The binder covered a patch of β-strands and adjoining loops on a fragment of the Na⁺/K⁺-exchanging ATPase, the membrane pump that trades sodium for potassium. The surface mixed branched hydrocarbon side chains, mostly isoleucines, with arginines. The binder was a nanobody of 113 residues, numbered here sequentially along the chain, as is the target. All structures and outcomes were computed by a structure prediction model, and none was tested experimentally.

Target sequence: MLQYALVHRDGEKRQIRTEQLVVGDIVEVKGGDRVPADIRVISAFGFKVDNSSLTGESEPQSRSAECTNENPLETRNIAFFSTNAVEGTCRGIVIYTGDRTVGPHSFSSK

Starting nanobody: QVQLQESGGGLVQPGGSLRLSCAASGTTVRNGDLGWYRQAPGKERELVASILGPSIIIYAESVEGRFTISRDNVKNTLYLQMNSLKPEDTAMYYCRDFNSLSWGQGTQVTVSS

Computed backbone of the complex, before any changes:
């Protein structure tokens, strides 16, 4: 019912409610989790997401630290709020939360 | 072992400018994932700006258009150029390496007349 995210705060890992995430939080996401915010992937180990609700793509999509596309919806280094992590793990930084998720405003200036 | 040392803080009048530096050792700023945070008295640390990998730069809305993050790969140093400073920018500023989760010790920026 309540959604939680594993974050790094004050030198330790904590579970906090997804609504309490802020831009700049470092989060850990693993297979079976719902992605708790729009995140930029910093490191990943076999990390795949189900983007079907966002792009219509039915196959799990790999995410990695490498920027692979100028379009935020296509790049492999962004994982979007409310998509589902299906396998692997990642560490990422929160770039948008709440009603502003799926919004590439601050990192798309080209 | 990652070490980060901030410098360049100080007292400045509103509208002024400062450039903060973060000298890194034990990690490489080239293509790295690093950022600047700040903490005002009584508040939690907040992200100000980050540079992620070769080209992604993210700013907090409150500083966008006024602050610029950059790096010098030769000096292995991260910078924050702060222009058009306001009293609400007063805070301790910290550099952070996102892969090691290391922090610097901070440098104080005070904006007041």
């Amino acid at each position: 019912m309540l959604q939680y995210a594993l974050v790094h705060r004050d030198g330790e890992k904590r579970q906090i409610r997804t609504e309490q995430l802020v831009v700049g939080d470092i989060v850990e996401v693993k297979g079976g989790d719902r992605v708790p915010a729009d995140i930029r992937v910093i490191s990943a180990f076999g990390f795949k997401v189900d983007n079907s609700s966002l792009t219509g793509e039915s196959e799990p999509q790999s995410r990695s630290a490498e920027c692979t596309n100028e379009n935020p919806l296509e790049t492999r280094n962004i994982a979007f709020f409310s998509t589902n992590a299906v396998e692997g793990t990642c560490r990422g930084i929160v770039i948008y939360t709440g009603d502003r998720t799926v919004g590439p405003h601050s990192f798309s200036s080209k | 072992q990652v070490q980060l040392q901030e410098s360049g803080g100080g007292l400045v009048q509103p509208g002024g400018s400062l450039r903060l530096s973060c000298a890194a050792s034990g990690t490489t700023v080239r293509n790295g994932d690093l950022g600047w945070y700040r903490q005002a008295p009584g508040k939690e640390r907040e992200l100000v700006a980050s540079i992620l990998g070769p080209s992604i730069i993210i700013y907090a809305e409150s500083v966008e258009g006024r602050f610029t993050i950059s790096r010098d790969n030769v000096k292995n140093t991260l910078y924050l150029q702060m222009n058009s400073l306001k009293p609400e920018d007063t805070a301790m500023y910290y550099c952070r390496d996102f892969n090691s989760l290391s922090w610097g010790q901070g440098t104080q920026v005070t904006v007041s007349s």

At the outset, the binder's Asp33, in CDR1, formed a salt bridge with target Arg40. Framework Tyr37 hydrogen-bonded to the backbone of target Gly24, and Leu47 rested against Val23 and Gly24. From CDR2, Leu52 met target Arg40 and Ile93, Ile56 met Phe107, and Ile58 met Ile95. In CDR3, Phe98 covered target Ile26, Ile42 and Ile93, with Asn99 and Leu101 alongside. Every swap was made in the binder, and each design was compared with the baseline, the best design up to that point.

Carrying Leu101→Tyr, the binder was predicted to bind less well than the baseline. The leucine had nestled against target His8, Ile26 and Arg91, whereas the tyrosine design could not be placed with confidence. A rigid ring tipped with a hydroxyl may have been too long for the site.

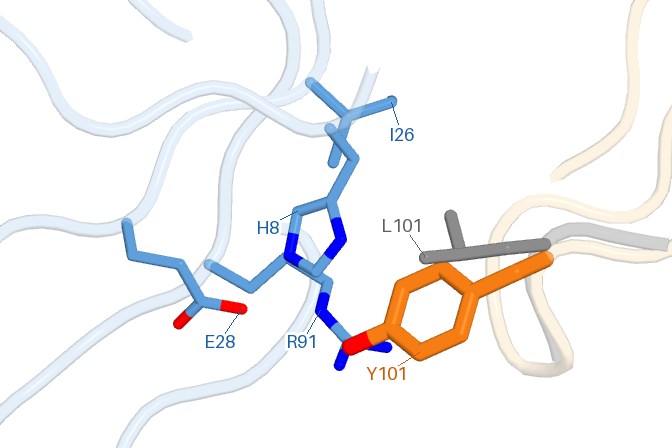
Leu101→Tyr laid onto the earlier pose near target His8, Ile26, Glu28 and Arg91, with the old side chain gray, the new one orange and target residues blue. These views use one predicted model apiece and draw its polar contacts as dashes; the description keeps to bonds found in a majority of the models.

For the mutant Leu101→Phe, predicted binding was diminished. The pose was again uncertain, so the hydroxyl alone could not explain the tyrosine result. The surface around target Ile26 seemed to prefer leucine's branched shape to a flat ring.

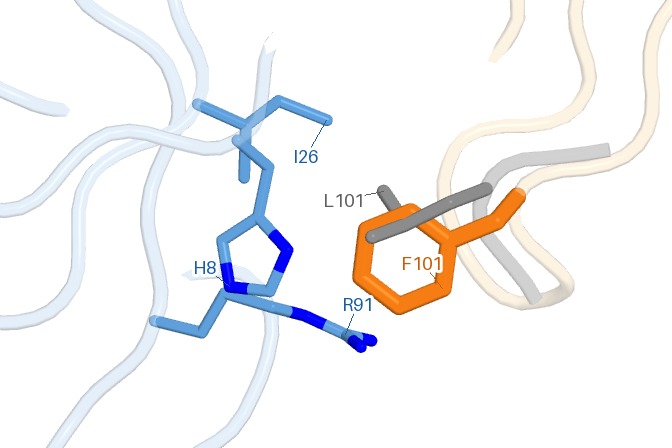
Leu101→Phe beside target His8, Ile26 and Arg91.

With Arg96→Phe + Leu101→Arg, the modelled binder held the target less firmly. Arg96, in CDR3, had only grazed target Gly24 and Ile26, and no reliable pose emerged for the new pair. A positive charge near target Arg91 could have been unfavorable, but the two swaps could not be judged separately.

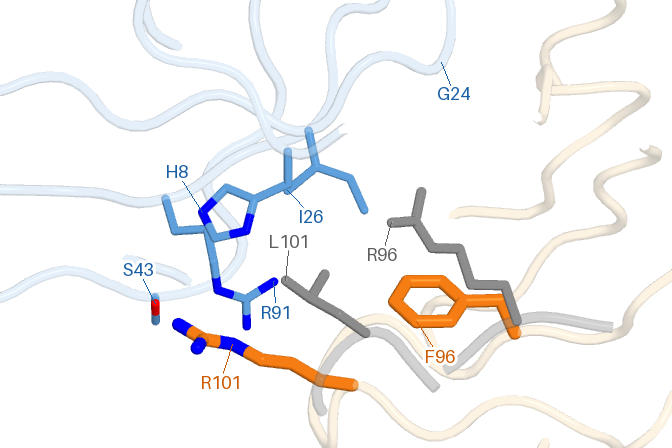
Arg96→Phe + Leu101→Arg near target His8, Gly24, Ile26 and Arg91.

The outcome of Leu101→Val was a predicted loss of binding, with no well-defined pose. Valine is hydrophobic too, but shorter, and may have failed to span target His8, Ile26 and Arg91. The starting design remained the baseline.

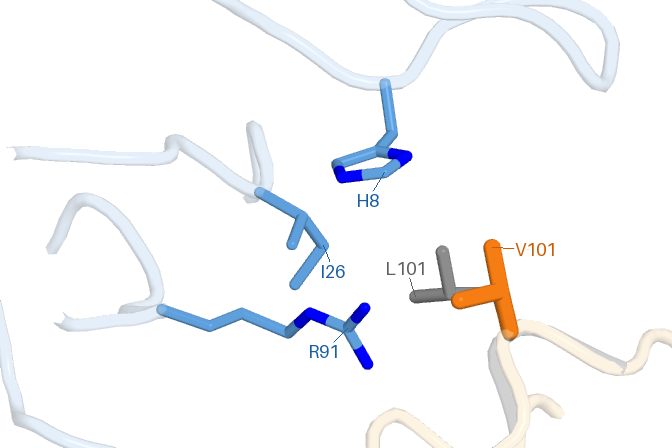
Leu101→Val laid onto the earlier pose beside target His8, Ile26 and Arg91.

Adding Ser55→Ile + Asn99→Leu was expected to make binding tighter. In CDR2, Ser55 had made no lasting contact, and the isoleucine brushed target Glu70. Leu99 lay against target Ile42 as asparagine had, though without the backbone hydrogen bond to Arg91. A hydrocarbon partner plausibly suited Ile42 better than an amide, but either swap could have supplied the gain. Both entered the baseline.

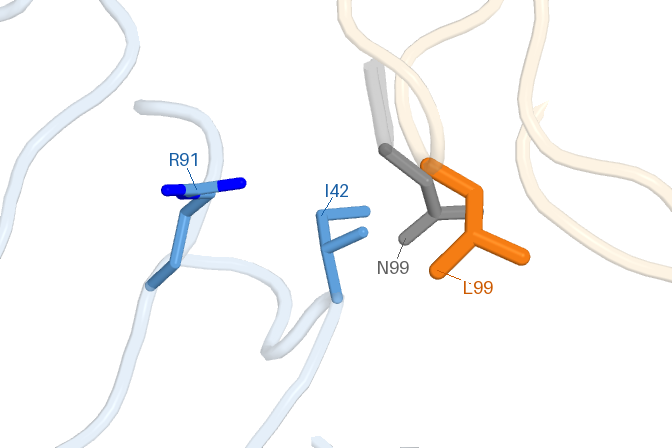
Asn99→Leu beside target Ile42 and Arg91.

Following Leu101→Pro, the complex showed greatly impaired binding in the prediction. The leucine's contacts with target His8, Ile26 and Arg91 gave way to an uncertain pose. Proline has little reach and constrains the backbone, so it may also have distorted CDR3.

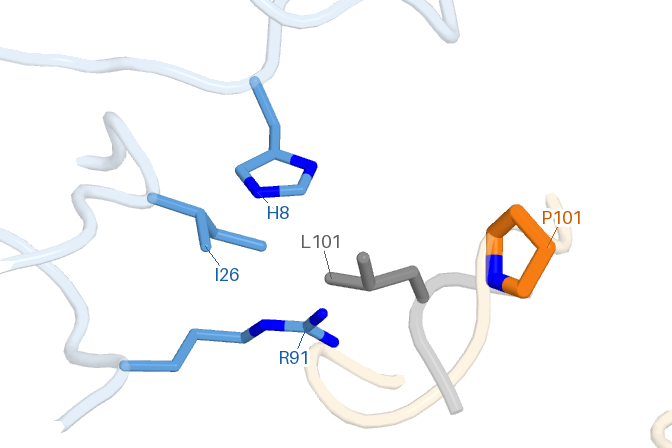
Leu101→Pro near target His8, Ile26 and Arg91.

Carrying Leu52→Tyr + Leu99→Gln, the binder was predicted to bind far less well and had no dependable pose. Leu52 had fitted against target Arg40 and Ile93, and Leu99 against Ile42. Extra bulk at one site or polarity at the other could have been responsible.

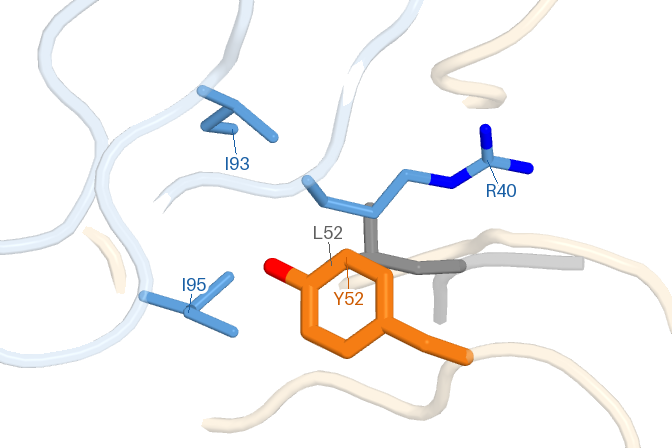
Leu52→Tyr beside target Arg40, Ile93 and Ile95.

For the mutant Asp33→Ser + Leu99→Ile, predicted binding was roughly preserved. Serine gave up the salt bridge to target Arg40 and kept only a faint touch on Ile42, while Ile99 traded packing on Ile42 for a backbone hydrogen bond to Arg91. The pose shifted, bringing binder Ile56 and Ile58 against target Arg40, and Ile56 against Cys67. These contacts may have offset the lost charge pair. The baseline stayed as it was.

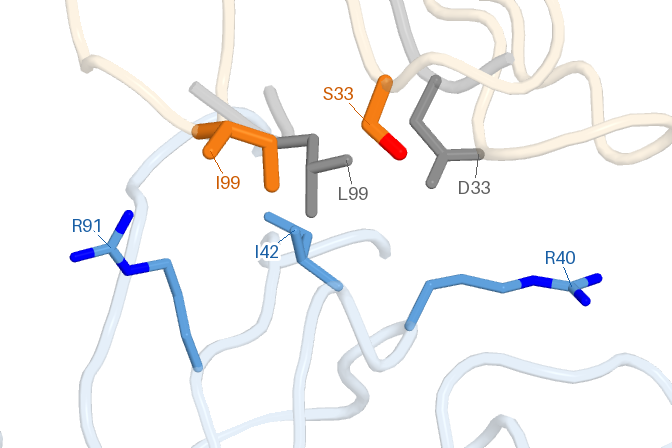
Asp33→Ser + Leu99→Ile near target Arg40, Ile42 and Arg91.

With Phe98→Leu, the modelled binder held the target more firmly. In the baseline the ring had leaned on target Ile93, whereas leucine lightly touched Ile26, Ile42 and Ile93. Such slight contacts did not readily explain the gain, although a smaller, more flexible side chain may have let the loop settle among the isoleucines. Leu98 was carried forward.

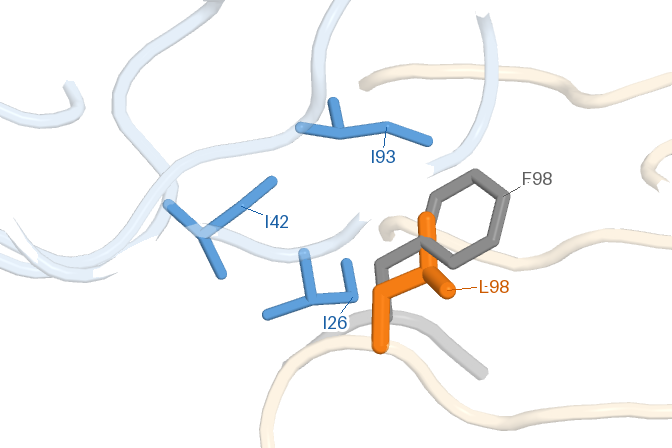
Phe98→Leu among target Ile26, Ile42 and Ile93.

The outcome of Thr28→Lys + Ile56→Met was a large predicted gain in binding. Position 28, in CDR1, had no persistent contact before or after. Ile56 had none in this baseline either, but methionine reached target Arg40 and Ile95, and binder Pro54 and Ile55 now rested on target Cys67. A long, pliable side chain can lie along an arginine's hydrocarbon stem, making Met56 the likelier contributor, though it was never tried alone. Both swaps were kept.

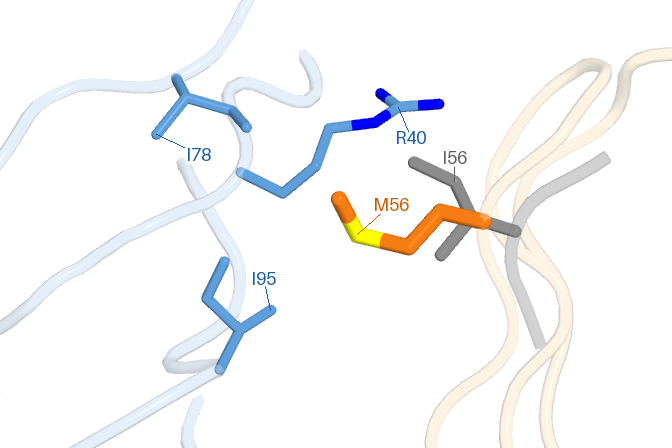
Ile56→Met near target Arg40, Ile78 and Ile95.

Adding Gly53→Glu + Pro54→Met was expected to make binding much weaker. In CDR2, Gly53 had skimmed target Arg40 and Pro54 had sat against Cys67, but the new design had no trustworthy pose. Glycine and proline often shape tight turns, and replacing both may have cost more than a negative charge near Arg40 could repay.

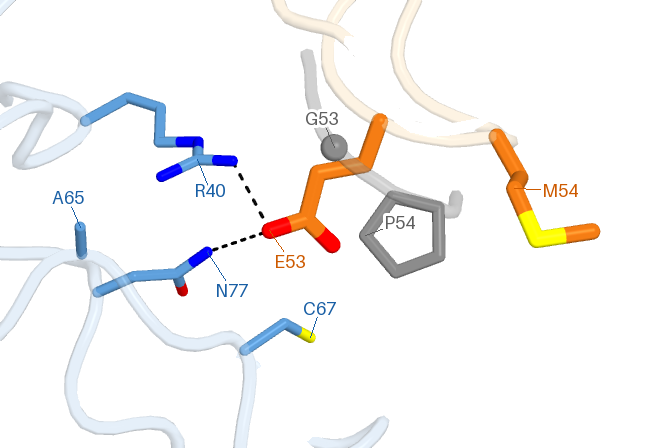
Gly53→Glu + Pro54→Met near target Arg40, Ala65, Cys67 and Asn77.

Following Ser50→Gly + Ile58→Arg, the complex showed severely impaired binding in the prediction. Position 50, in CDR2, lost its slight contact with target Ile93, and Arg58 lay against target Tyr96 instead of Ile95. Binder Asp33 gained contact with target Ile42, but binder Ile55 left Cys67. Uncovering Ile95 was a plausible cause, as was loosening the backbone with glycine.

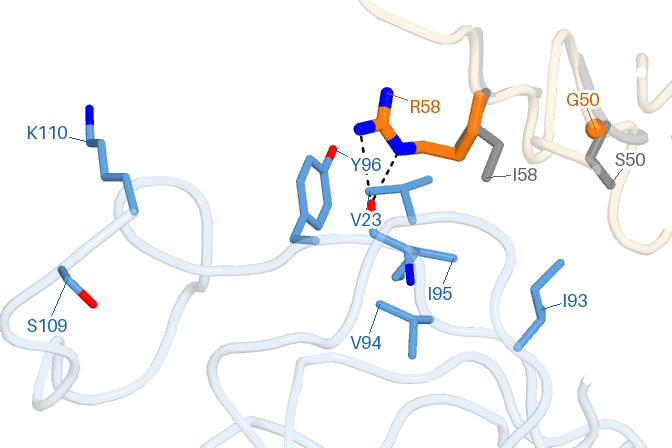
Ser50→Gly + Ile58→Arg near target Ile93, Ile95 and Tyr96.

Carrying Asp33→Tyr, the binder was predicted to bind far less well. The salt bridge to target Arg40 was no longer possible, and the pose became uncertain. Since the earlier serine design had managed without that bridge, the ring's bulk probably mattered as well as the missing charge.

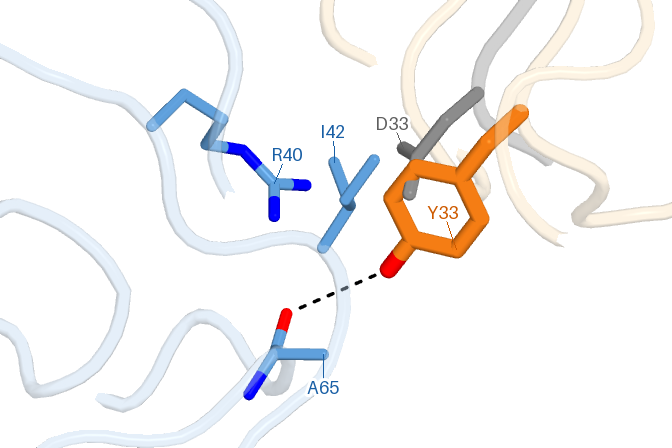
Asp33→Tyr beside target Arg40, Ile42 and Ala65.

For the mutant Leu52→Tyr + Ile57→Ser, predicted binding was sharply diminished, and no convincing pose was found. Ile57, in CDR2, had made no regular contact with the target. Suspicion therefore fell on replacing the leucine at target Arg40 and Ile93, although the serine could have altered the loop.

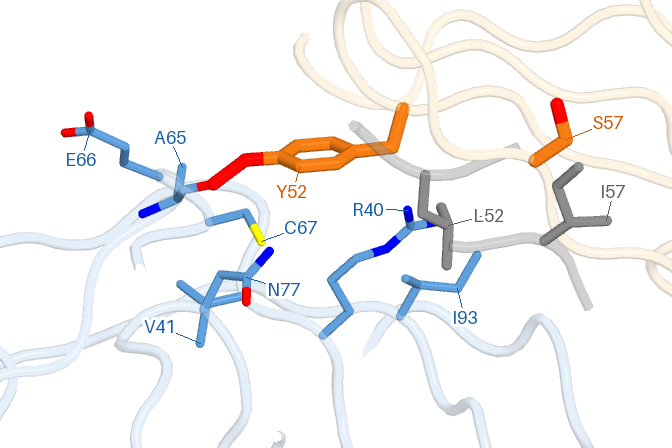
Leu52→Tyr + Ile57→Ser near target Arg40, Cys67, Asn77 and Ile93.

With Asp33→Glu + Leu101→Asn, the modelled binder held the target much less firmly. Glutamate kept the salt bridge to target Arg40, but asparagine only grazed His8 and Arg91, where leucine had pressed against His8 and Ile26. Binder Ile55 also lost target Cys67. A new salt bridge from binder Glu44 to target Arg14 and a backbone hydrogen bond from binder Leu98 to target Arg91 did not compensate. Losing Leu101 fitted the earlier results, though the longer acid may have contributed.

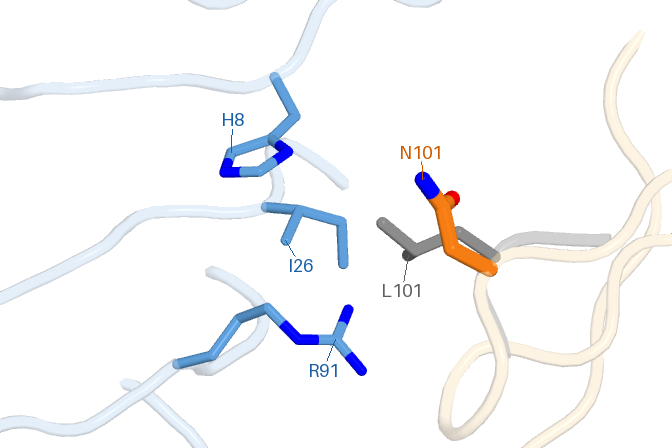
Leu101→Asn beside target His8, Ile26 and Arg91.

The outcome of Leu52→Tyr alone was a large predicted loss of binding, with the pose left in doubt. This swap was thus sufficient to do harm and could account for both paired designs containing it. The space at target Arg40 and Ile93 apparently accepted leucine but not the larger, more polar ring.

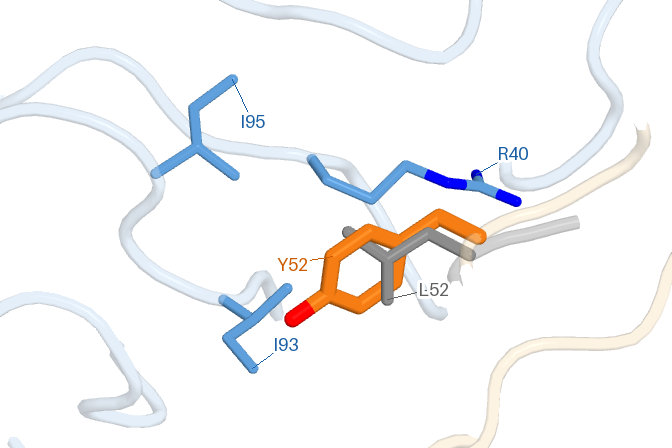
Leu52→Tyr near target Arg40, Ile93 and Ile95.

The best design overall carried Thr28→Lys + Ser55→Ile + Ile56→Met + Phe98→Leu + Asn99→Leu. It was predicted to bind far better than the starting nanobody, with a confidently modelled interface.

Final nanobody: QVQLQESGGGLVQPGGSLRLSCAASGTKVRNGDLGWYRQAPGKERELVASILGPIMIIYAESVEGRFTISRDNVKNTLYLQMNSLKPEDTAMYYCRDLLSLSWGQGTQVTVSS

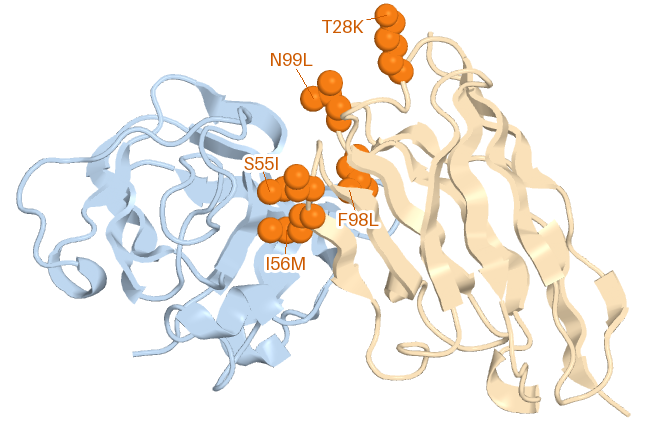
The final complex, with the target pale blue, the binder pale orange and the side chains that differ from the start shown as orange spheres.

On this target, the predictions favored mostly aliphatic side chains of closely matched size. In CDR3, that meant Leu101 against target His8 and Ile26, and Leu98 and Leu99 against Ile42, with the backbone of Leu99 hydrogen-bonded to Arg91 in the final model. In CDR2, it meant Leu52 on target Arg40 and Ile93, a flexible Met56 on Arg40 and Ile95, Ile58 on Ile95, and Pro54 and Ile55 on Cys67. Asp33 supplied a compact acidic partner for target Arg40, although a shifted pose managed without it. The framework completed the interface, with Tyr37 and Leu47 at target Gly24 and Val23, and Glu44 paired with Arg9.

The predictions disfavored the aromatic rings tried at binder positions 33, 52 and 101, preferred leucine to phenylalanine at 98, and supported none of the tested replacements for Leu101. On the weaker evidence of paired swaps, they also argued against disturbing Gly53 and Pro54 or putting polar or charged side chains where the binder met the target's isoleucines.